# Recognition of 8-oxo-dGTP diphosphatase by a nanobody

The target, 8-oxo-dGTP diphosphatase from Gammaproteobacteria: MHHFDVAAGILCDAAGRVLIAERLGDGPFHGLWEFPGGKIAPGESPLQALTRELAEELGIEVNAAYSFMNLRHEYPDRLVTIEFFIVNQWRRDPEGREGQALRWVKKSQLGRAQLLPADEAVVAALQQMDN

The starting nanobody: DVQLVESGGGLVQPGGSLRLSCAASGFTSSLDLSGWFRQAPGKEREFIGAIDLATGSTFYAVSEKGRFTISRDNSKNTLYLQMNSLRPEDTAVYYCAAARVEYGGGDTIGYWGQGTLVTVSS

This is the structural model for those sequences.
Amino acid sequence: MHHFDVAAGILCDAAGRVLIAERLGDGPFHGLWEFPGGKIAPGESPLQALTRELAEELGIEVNAAYSFMNLRHEYPDRLVTIEFFIVNQWRRDPEGREGQALRWVKKSQLGRAQLLPADEAVVAALQQMDN
Amino acid sequence: DVQLVESGGGLVQPGGSLRLSCAASGFTSSLDLSGWFRQAPGKEREFIGAIDLATGSTFYAVSEKGRFTISRDNSKNTLYLQMNSLRPEDTAVYYCAAARVEYGGGDTIGYWGQGTLVTVSS
């Protein structure tokens, strides 16, 4: 069984919205959405991976983030662990540097945003935070 | 390789119901998402909904929520689309699709079925 570790960032703006990013690629589901992030490289902490990925994908400098939730998803041939961070302080405006669309979405509306099913639990937790 | 074959399409009256099937064969163990799309004549292909093959969690395009239900039978490698309260505007070729979709990265491996025609008419 293969193991993959992912770090993902939940950017919260002053209006209480969170940032989601369009998935790119040529597969059938390329138009679904996710929280920005990526694989943790060997030797990286999850926070280091998050900082690197958000700089690459969004062009931002993460100044403050904290671990919010860790989810484990077991697929037939692999185990995927996703560590979600709330990112509450950053510099620069997020941009889709890889060509992806970005959306700011109210937490109450995340269930309609067509996020990956892997995000179901974190969406529920975010909606319970409010408010 | 993976092969997907849809069945169950046909003619149905407005207000009626229909269940589509998508049989999967081949090397399916690396796939993690499967779902349904449709394409009406002269229009772009439209996402209907999908199911996570590990957890069974489903999600749907907003416009289709409540009328369509996705389910599966793991013992038969078969995905279903239950369509209720059908309208003439649901007339389309319905396609199933499956893919390996990795969080935080793009996945280019994906498969489509040949499609099954659904016609909703009096």

On one side of the site, a target loop presents Pro28 and Phe29 to the binder's framework and the base of CDR3. On another, CDR1 and CDR2 meet target Tyr75 and the helix bearing Pro117. CDR3 extends among charged target residues, including Arg23, Lys39 and Asp119.

All structures and outcomes here are computed predictions, judged at the interface, rather than measurements. Numbering is sequential along each chain. Each variant carries one mutation in the binder and is compared with the baseline, the best design so far.

## CDR3 and its base

The first variant has proline in place of Glu102, which forms a salt bridge with target Lys39 and a backbone hydrogen bond to target Arg23. Predicted binding is reduced, and no reliable binding mode emerges. Proline removes the charge and constrains the backbone, so it may disturb both interactions.

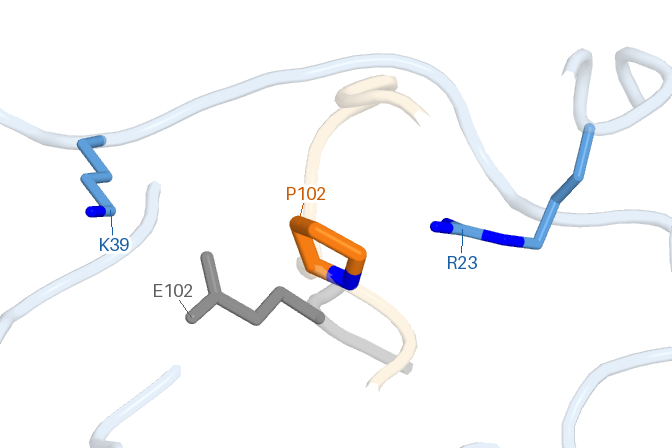
Proline (orange) in place of Glu102 (gray), with target Arg23 and Lys39 (blue). Dashes in these pictures mark polar contacts in a single prediction; some don't hold up in repeat predictions, and the text doesn't count them.

Leucine in place of Gly110 adds a side chain where the binder only grazes target Pro28. The predicted loss is large. The complex cannot be modelled with confidence, perhaps because there is too little room for leucine beside the target loop.

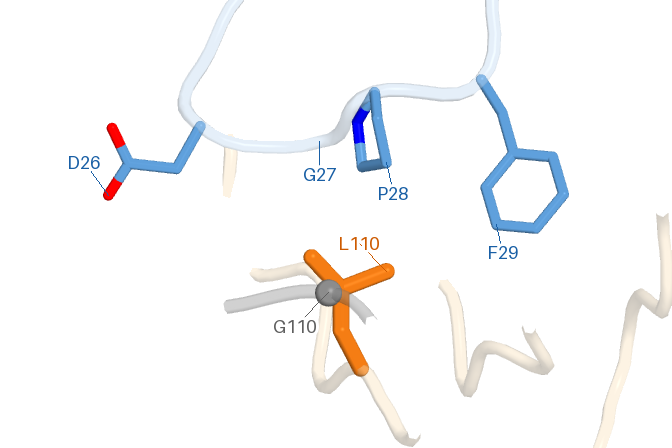
Leucine in place of Gly110, with target Asp26, Gly27, Pro28 and Phe29.

Isoleucine in place of Ala97 enlarges a residue that rests against target Pro28. Predicted binding is greatly reduced, and the binder's placement becomes uncertain. A branched side chain probably crowds a space that suits a methyl group.

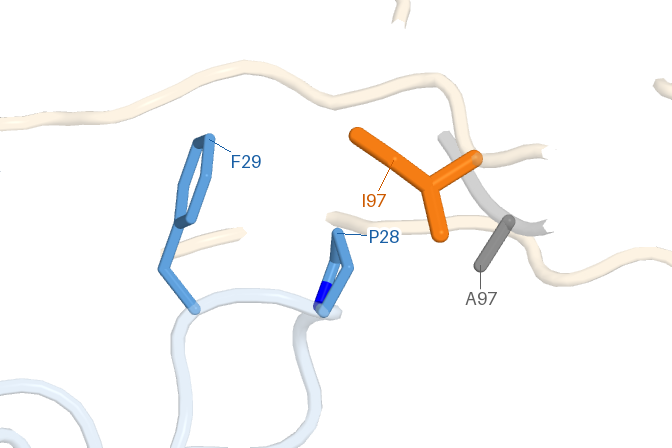
Isoleucine in place of Ala97, with target Pro28 and Phe29.

## CDR1 beside target Tyr75

Serine in place of Asp32 alters a residue that lies against target Tyr75 and forms a salt bridge with target Arg78. The result is a predicted gain, and this variant becomes the baseline. Ser32 keeps the tyrosine contact without the salt bridge. Elsewhere, binder Asp107 gains a salt bridge with target Arg23 and a hydrogen bond to the backbone of target His30, so the benefit may come from a better seating of CDR3.

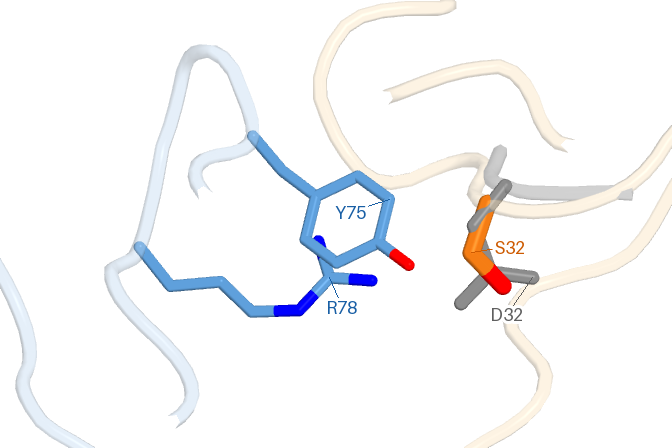
Serine in place of Asp32, with target Tyr75 and Arg78.

Leucine in place of the new Ser32 offers the same target tyrosine a larger, nonpolar partner. A large predicted loss follows, with no dependable arrangement of the complex. The position appears to prefer something small and polar, and serine stays.

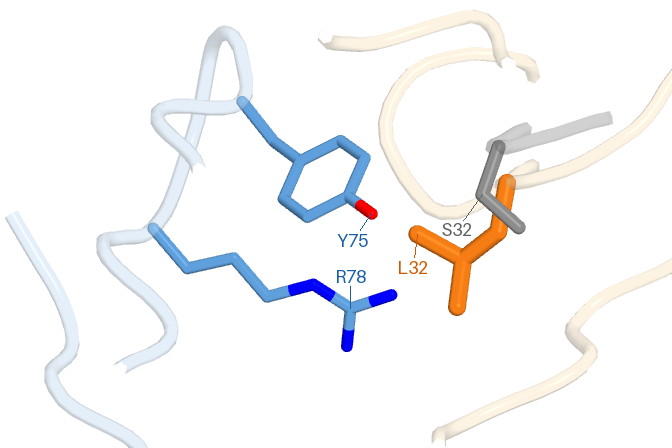
Leucine in place of Ser32, with target Tyr75 and Arg78.

Glycine in place of Ser29 trims a residue that only brushes target Pro76, Asp77 and Arg78. Predicted binding is essentially unchanged, and the baseline stands. Contact here remains marginal, while binder Glu102 switches its salt bridge from target Lys39 to Arg78, apparently an even exchange.

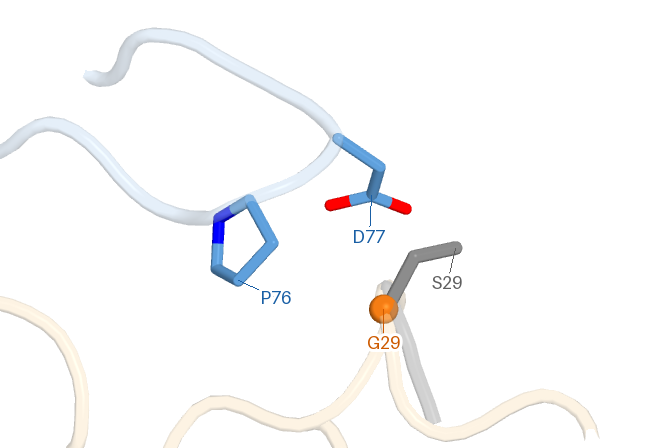
Glycine in place of Ser29, with target Pro76 and Asp77.

## Along CDR3

Tyrosine in place of Ala99 puts a ring where a methyl group meets target Phe29. Predicted binding is sharply reduced, and the binder finds no convincing position. Aromatic rings can stack, but this space is probably too tight for another.

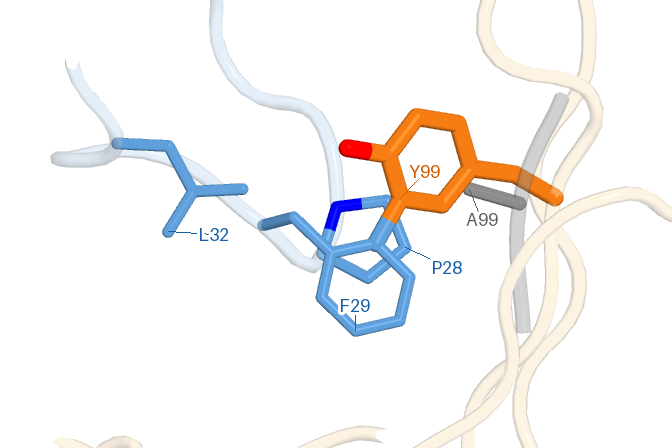
Tyrosine in place of Ala99, with target Pro28, Phe29 and Leu32.

Next comes histidine in place of Asp107, which pairs with target Arg23, touches target Gly27 and Phe29, and hydrogen-bonds to the backbone of target His30. This is a predicted loss. Histidine makes only a backbone hydrogen bond to Arg23, and binder Tyr103 loses its contact with target Glu34 and its hydrogen bond to the backbone of target Phe35. The carboxylate likely helps hold CDR3 in position.

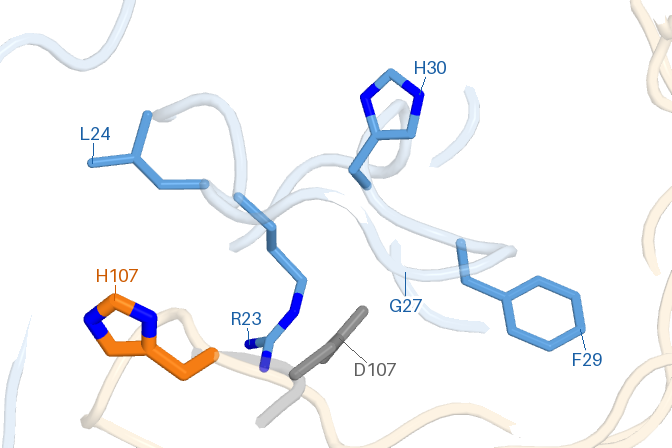
Histidine in place of Asp107, with target Arg23, Gly27, Phe29 and His30.

Glutamine in place of Arg100 removes a charge that pairs with target Asp77 but also lies against the like-charged target Arg78. Predicted binding is about the same, so arginine stays. Glutamine scarcely reaches Arg78, and the lost attraction and relieved repulsion may cancel.

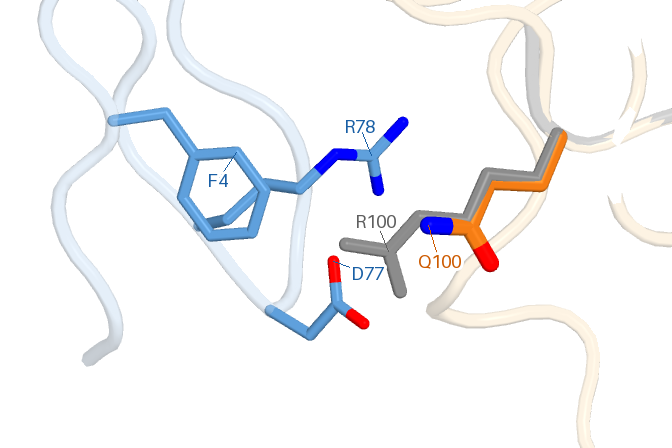
Glutamine in place of Arg100, with target Phe4, Asp77 and Arg78.

Arginine in place of Tyr103 changes a well-enclosed residue. The tyrosine contacts target Val6, Glu34, Phe35, Ile82, Phe84, Leu116 and Asp119, with hydrogen bonds to Asp119 and the Phe35 backbone. The predicted gain is large, and the mutation is carried forward.

Arg103 lies against target Val6 and Ile82 and forms a salt bridge with target Asp119. In CDR2, Asp52 gains packing against target Tyr75 and Ala118, and Ala54 against target His73. A long, positive side chain seems to suit this partly acidic pocket better than a ring, and the closer fit of CDR2 may contribute.

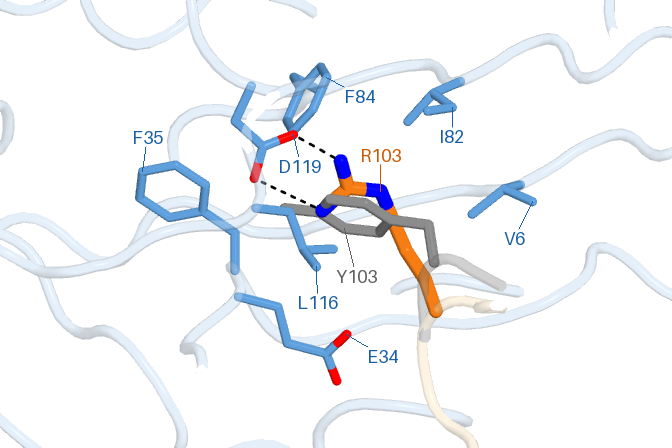
Arginine in place of Tyr103, with target residues including Val6, Glu34, Ile82 and Asp119.

Serine in place of Gly110 revisits the glancing contact with target Pro28. The predicted effect is neutral, and glycine is retained. Serine settles against the proline, while binder Arg103 shifts from target Ile82 to Phe84. There seems to be room for a small side chain.

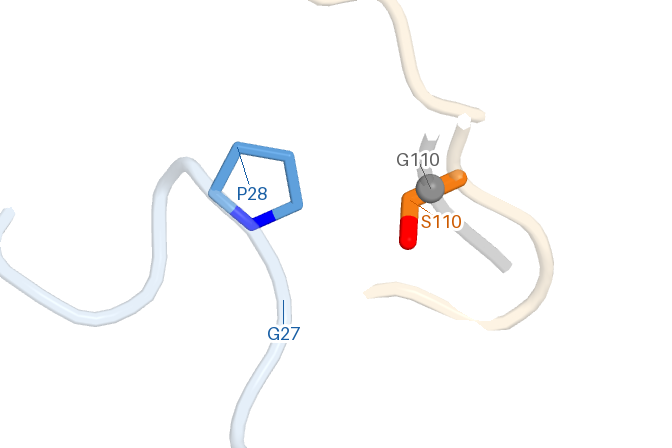
Serine in place of Gly110, with target Gly27 and Pro28.

Arginine in place of Gly110 brings a long, charged group to the same spot. Predicted binding is greatly reduced. Arginine spreads across target Asp26, Gly27 and Pro28, but binder Asp52 loses its hydrogen bond to target Tyr75 and its packing against Tyr75 and target Ala118. Bulk here may tilt the binder at the expense of CDR2.

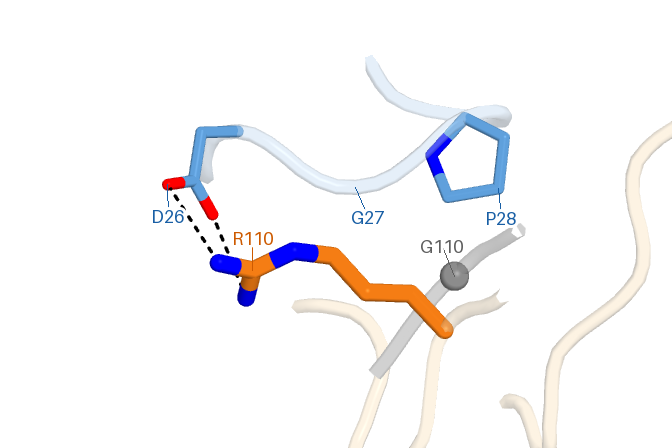
Arginine in place of Gly110, with target Asp26, Gly27 and Pro28.

Arginine in place of Gly106 extends a residue that skims target Arg23, Leu24 and Gly25. There is no clear predicted gain or loss, and the baseline is kept. The new side chain contacts Leu24 and hydrogen-bonds to the backbone of target Glu98. Binder Asp107 gains a hydrogen bond between its backbone and that of target Asp26, while binder Arg103 loses contact with target Ile82. The cost of ordering a flexible side chain may offset the additions.

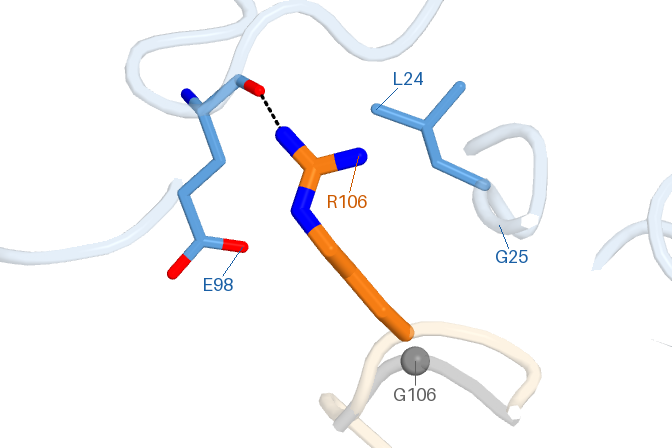
Arginine in place of Gly106, with target Leu24, Gly25 and Glu98.

Phenylalanine in place of Ala97 enlarges a residue that now touches both target Pro28 and Phe29. The outcome is a large predicted loss, with no trustworthy model of the complex. As with isoleucine, crowding is the likely cause.

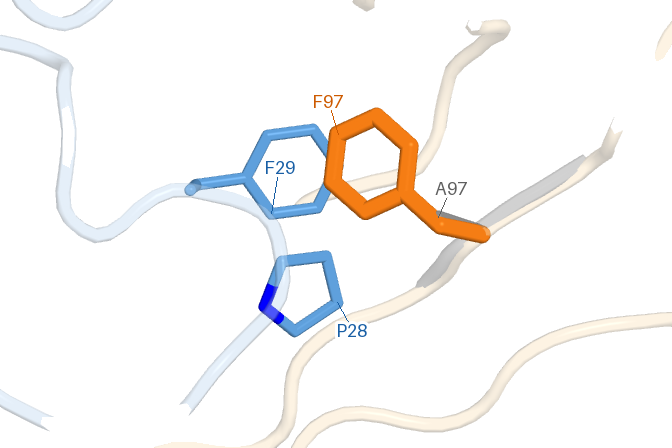
Phenylalanine in place of Ala97, laid onto the baseline's pose, with target Pro28 and Phe29.

## CDR2 and the edges of the site

Leucine in place of Phe59 replaces a ring that rests on target Gln114 and Pro117. Predicted binding is improved, making this the baseline. Leucine keeps both contacts and adds target Leu32. Binder Tyr60 gains a backbone hydrogen bond to Gln114 and binder Val62 packs against it, although binder Ala97 loses touch with target Phe29. The smaller nonpolar side chain probably lets this stretch approach more closely.

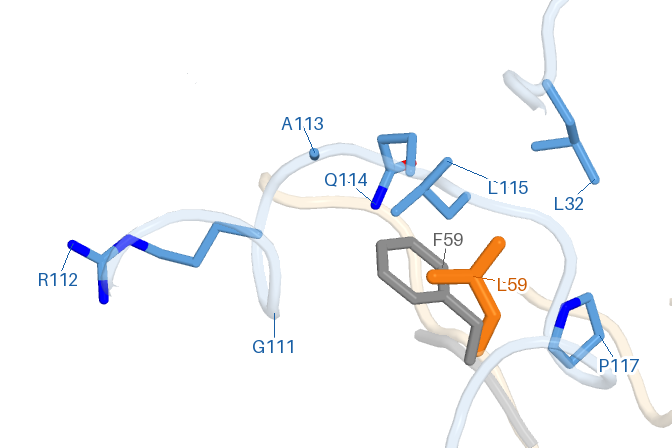
Leucine in place of Phe59, with target residues including Leu32, Gln114 and Pro117.

Alanine in place of Ser29 removes a hydroxyl at the fringe of target Pro76, Asp77 and Arg78. Predicted binding holds steady, and serine remains. The contacts stay faint, suggesting, as glycine does, that this side chain contributes little.

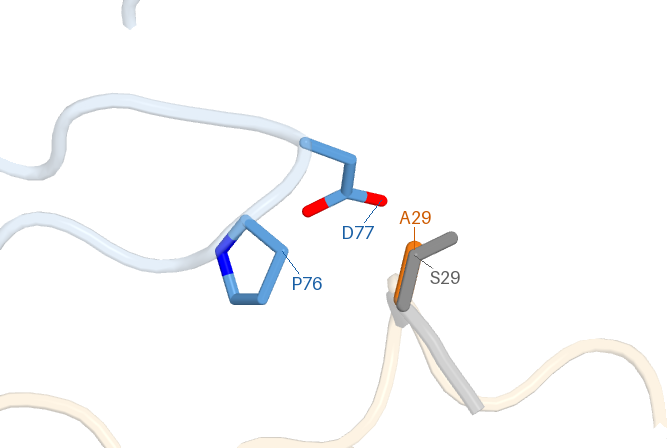
Alanine in place of Ser29, with target Pro76 and Asp77.

Lysine in place of Gly105 adds a charge where there is no consistent target contact. Predicted binding is effectively unchanged, and the mutation is not kept. The lysine lies near target Lys39, but flexibility and surrounding water may soften the repulsion.

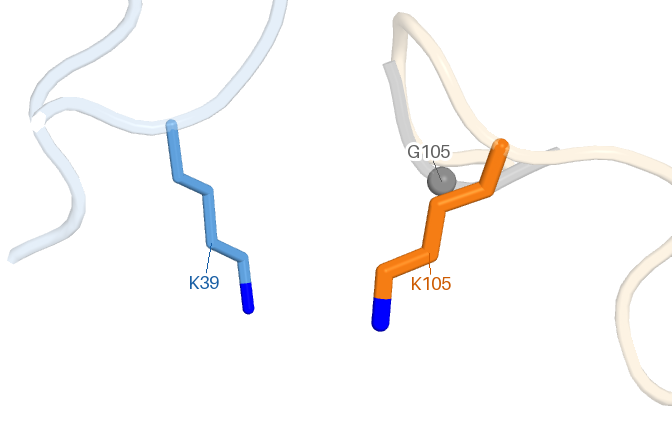
Lysine in place of Gly105, with target Lys39.

Glutamate in place of Arg100 reverses the charge that pairs with target Asp77 and abuts target Arg78. This too leaves predicted binding about the same, and the baseline stands. Glutamate makes only faint contact with Arg78. Together with the glutamine variant, this suggests that the salt bridge brings little net benefit amid mixed charges.

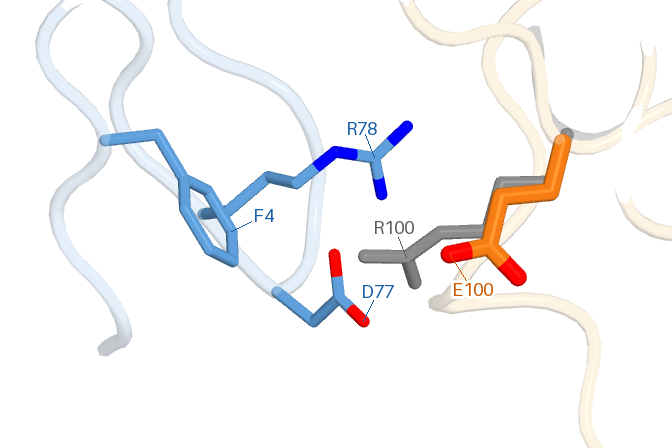
Glutamate in place of Arg100, with target Phe4, Asp77 and Arg78.

## The interface as a whole

The best design overall: DVQLVESGGGLVQPGGSLRLSCAASGFTSSLSLSGWFRQAPGKEREFIGAIDLATGSTLYAVSEKGRFTISRDNSKNTLYLQMNSLRPEDTAVYYCAAARVERGGGDTIGYWGQGTLVTVSS

It carries serine in place of Asp32, leucine in place of Phe59 and arginine in place of Tyr103. Predicted binding is greatly improved over the start, and the interface is modelled with confidence.

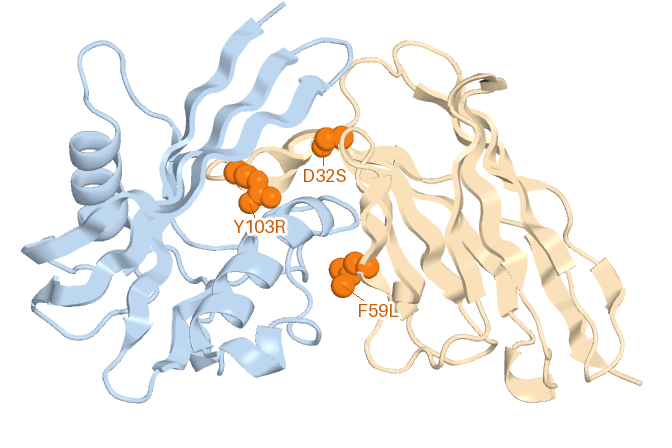
The final complex, with the target pale blue, the binder pale orange and the side chains that differ from the start as orange spheres.

The predictions favor matched charges at particular CDR3 positions: arginine at 103 facing target Asp119, aspartate at 107 facing target Arg23, and possibly glutamate at 102 near target Lys39, although only proline is tried there. They also favor a small polar residue at binder position 32 beside target Tyr75, and leucine over phenylalanine at 59. Binder Phe37, Phe47 and Trp112 surround the target's Pro28–Phe29 loop, while binder Asp52 and Ser57 hydrogen-bond to target Tyr75 and Glu120, respectively; no variant tests these positions.

Bulky side chains are best avoided at binder positions 32, 97, 99 and 110, where each one tried brings a large predicted loss. Binder positions 29, 100, 105 and 106 tolerate the mutations tried but offer no predicted gain, even where new contacts appear.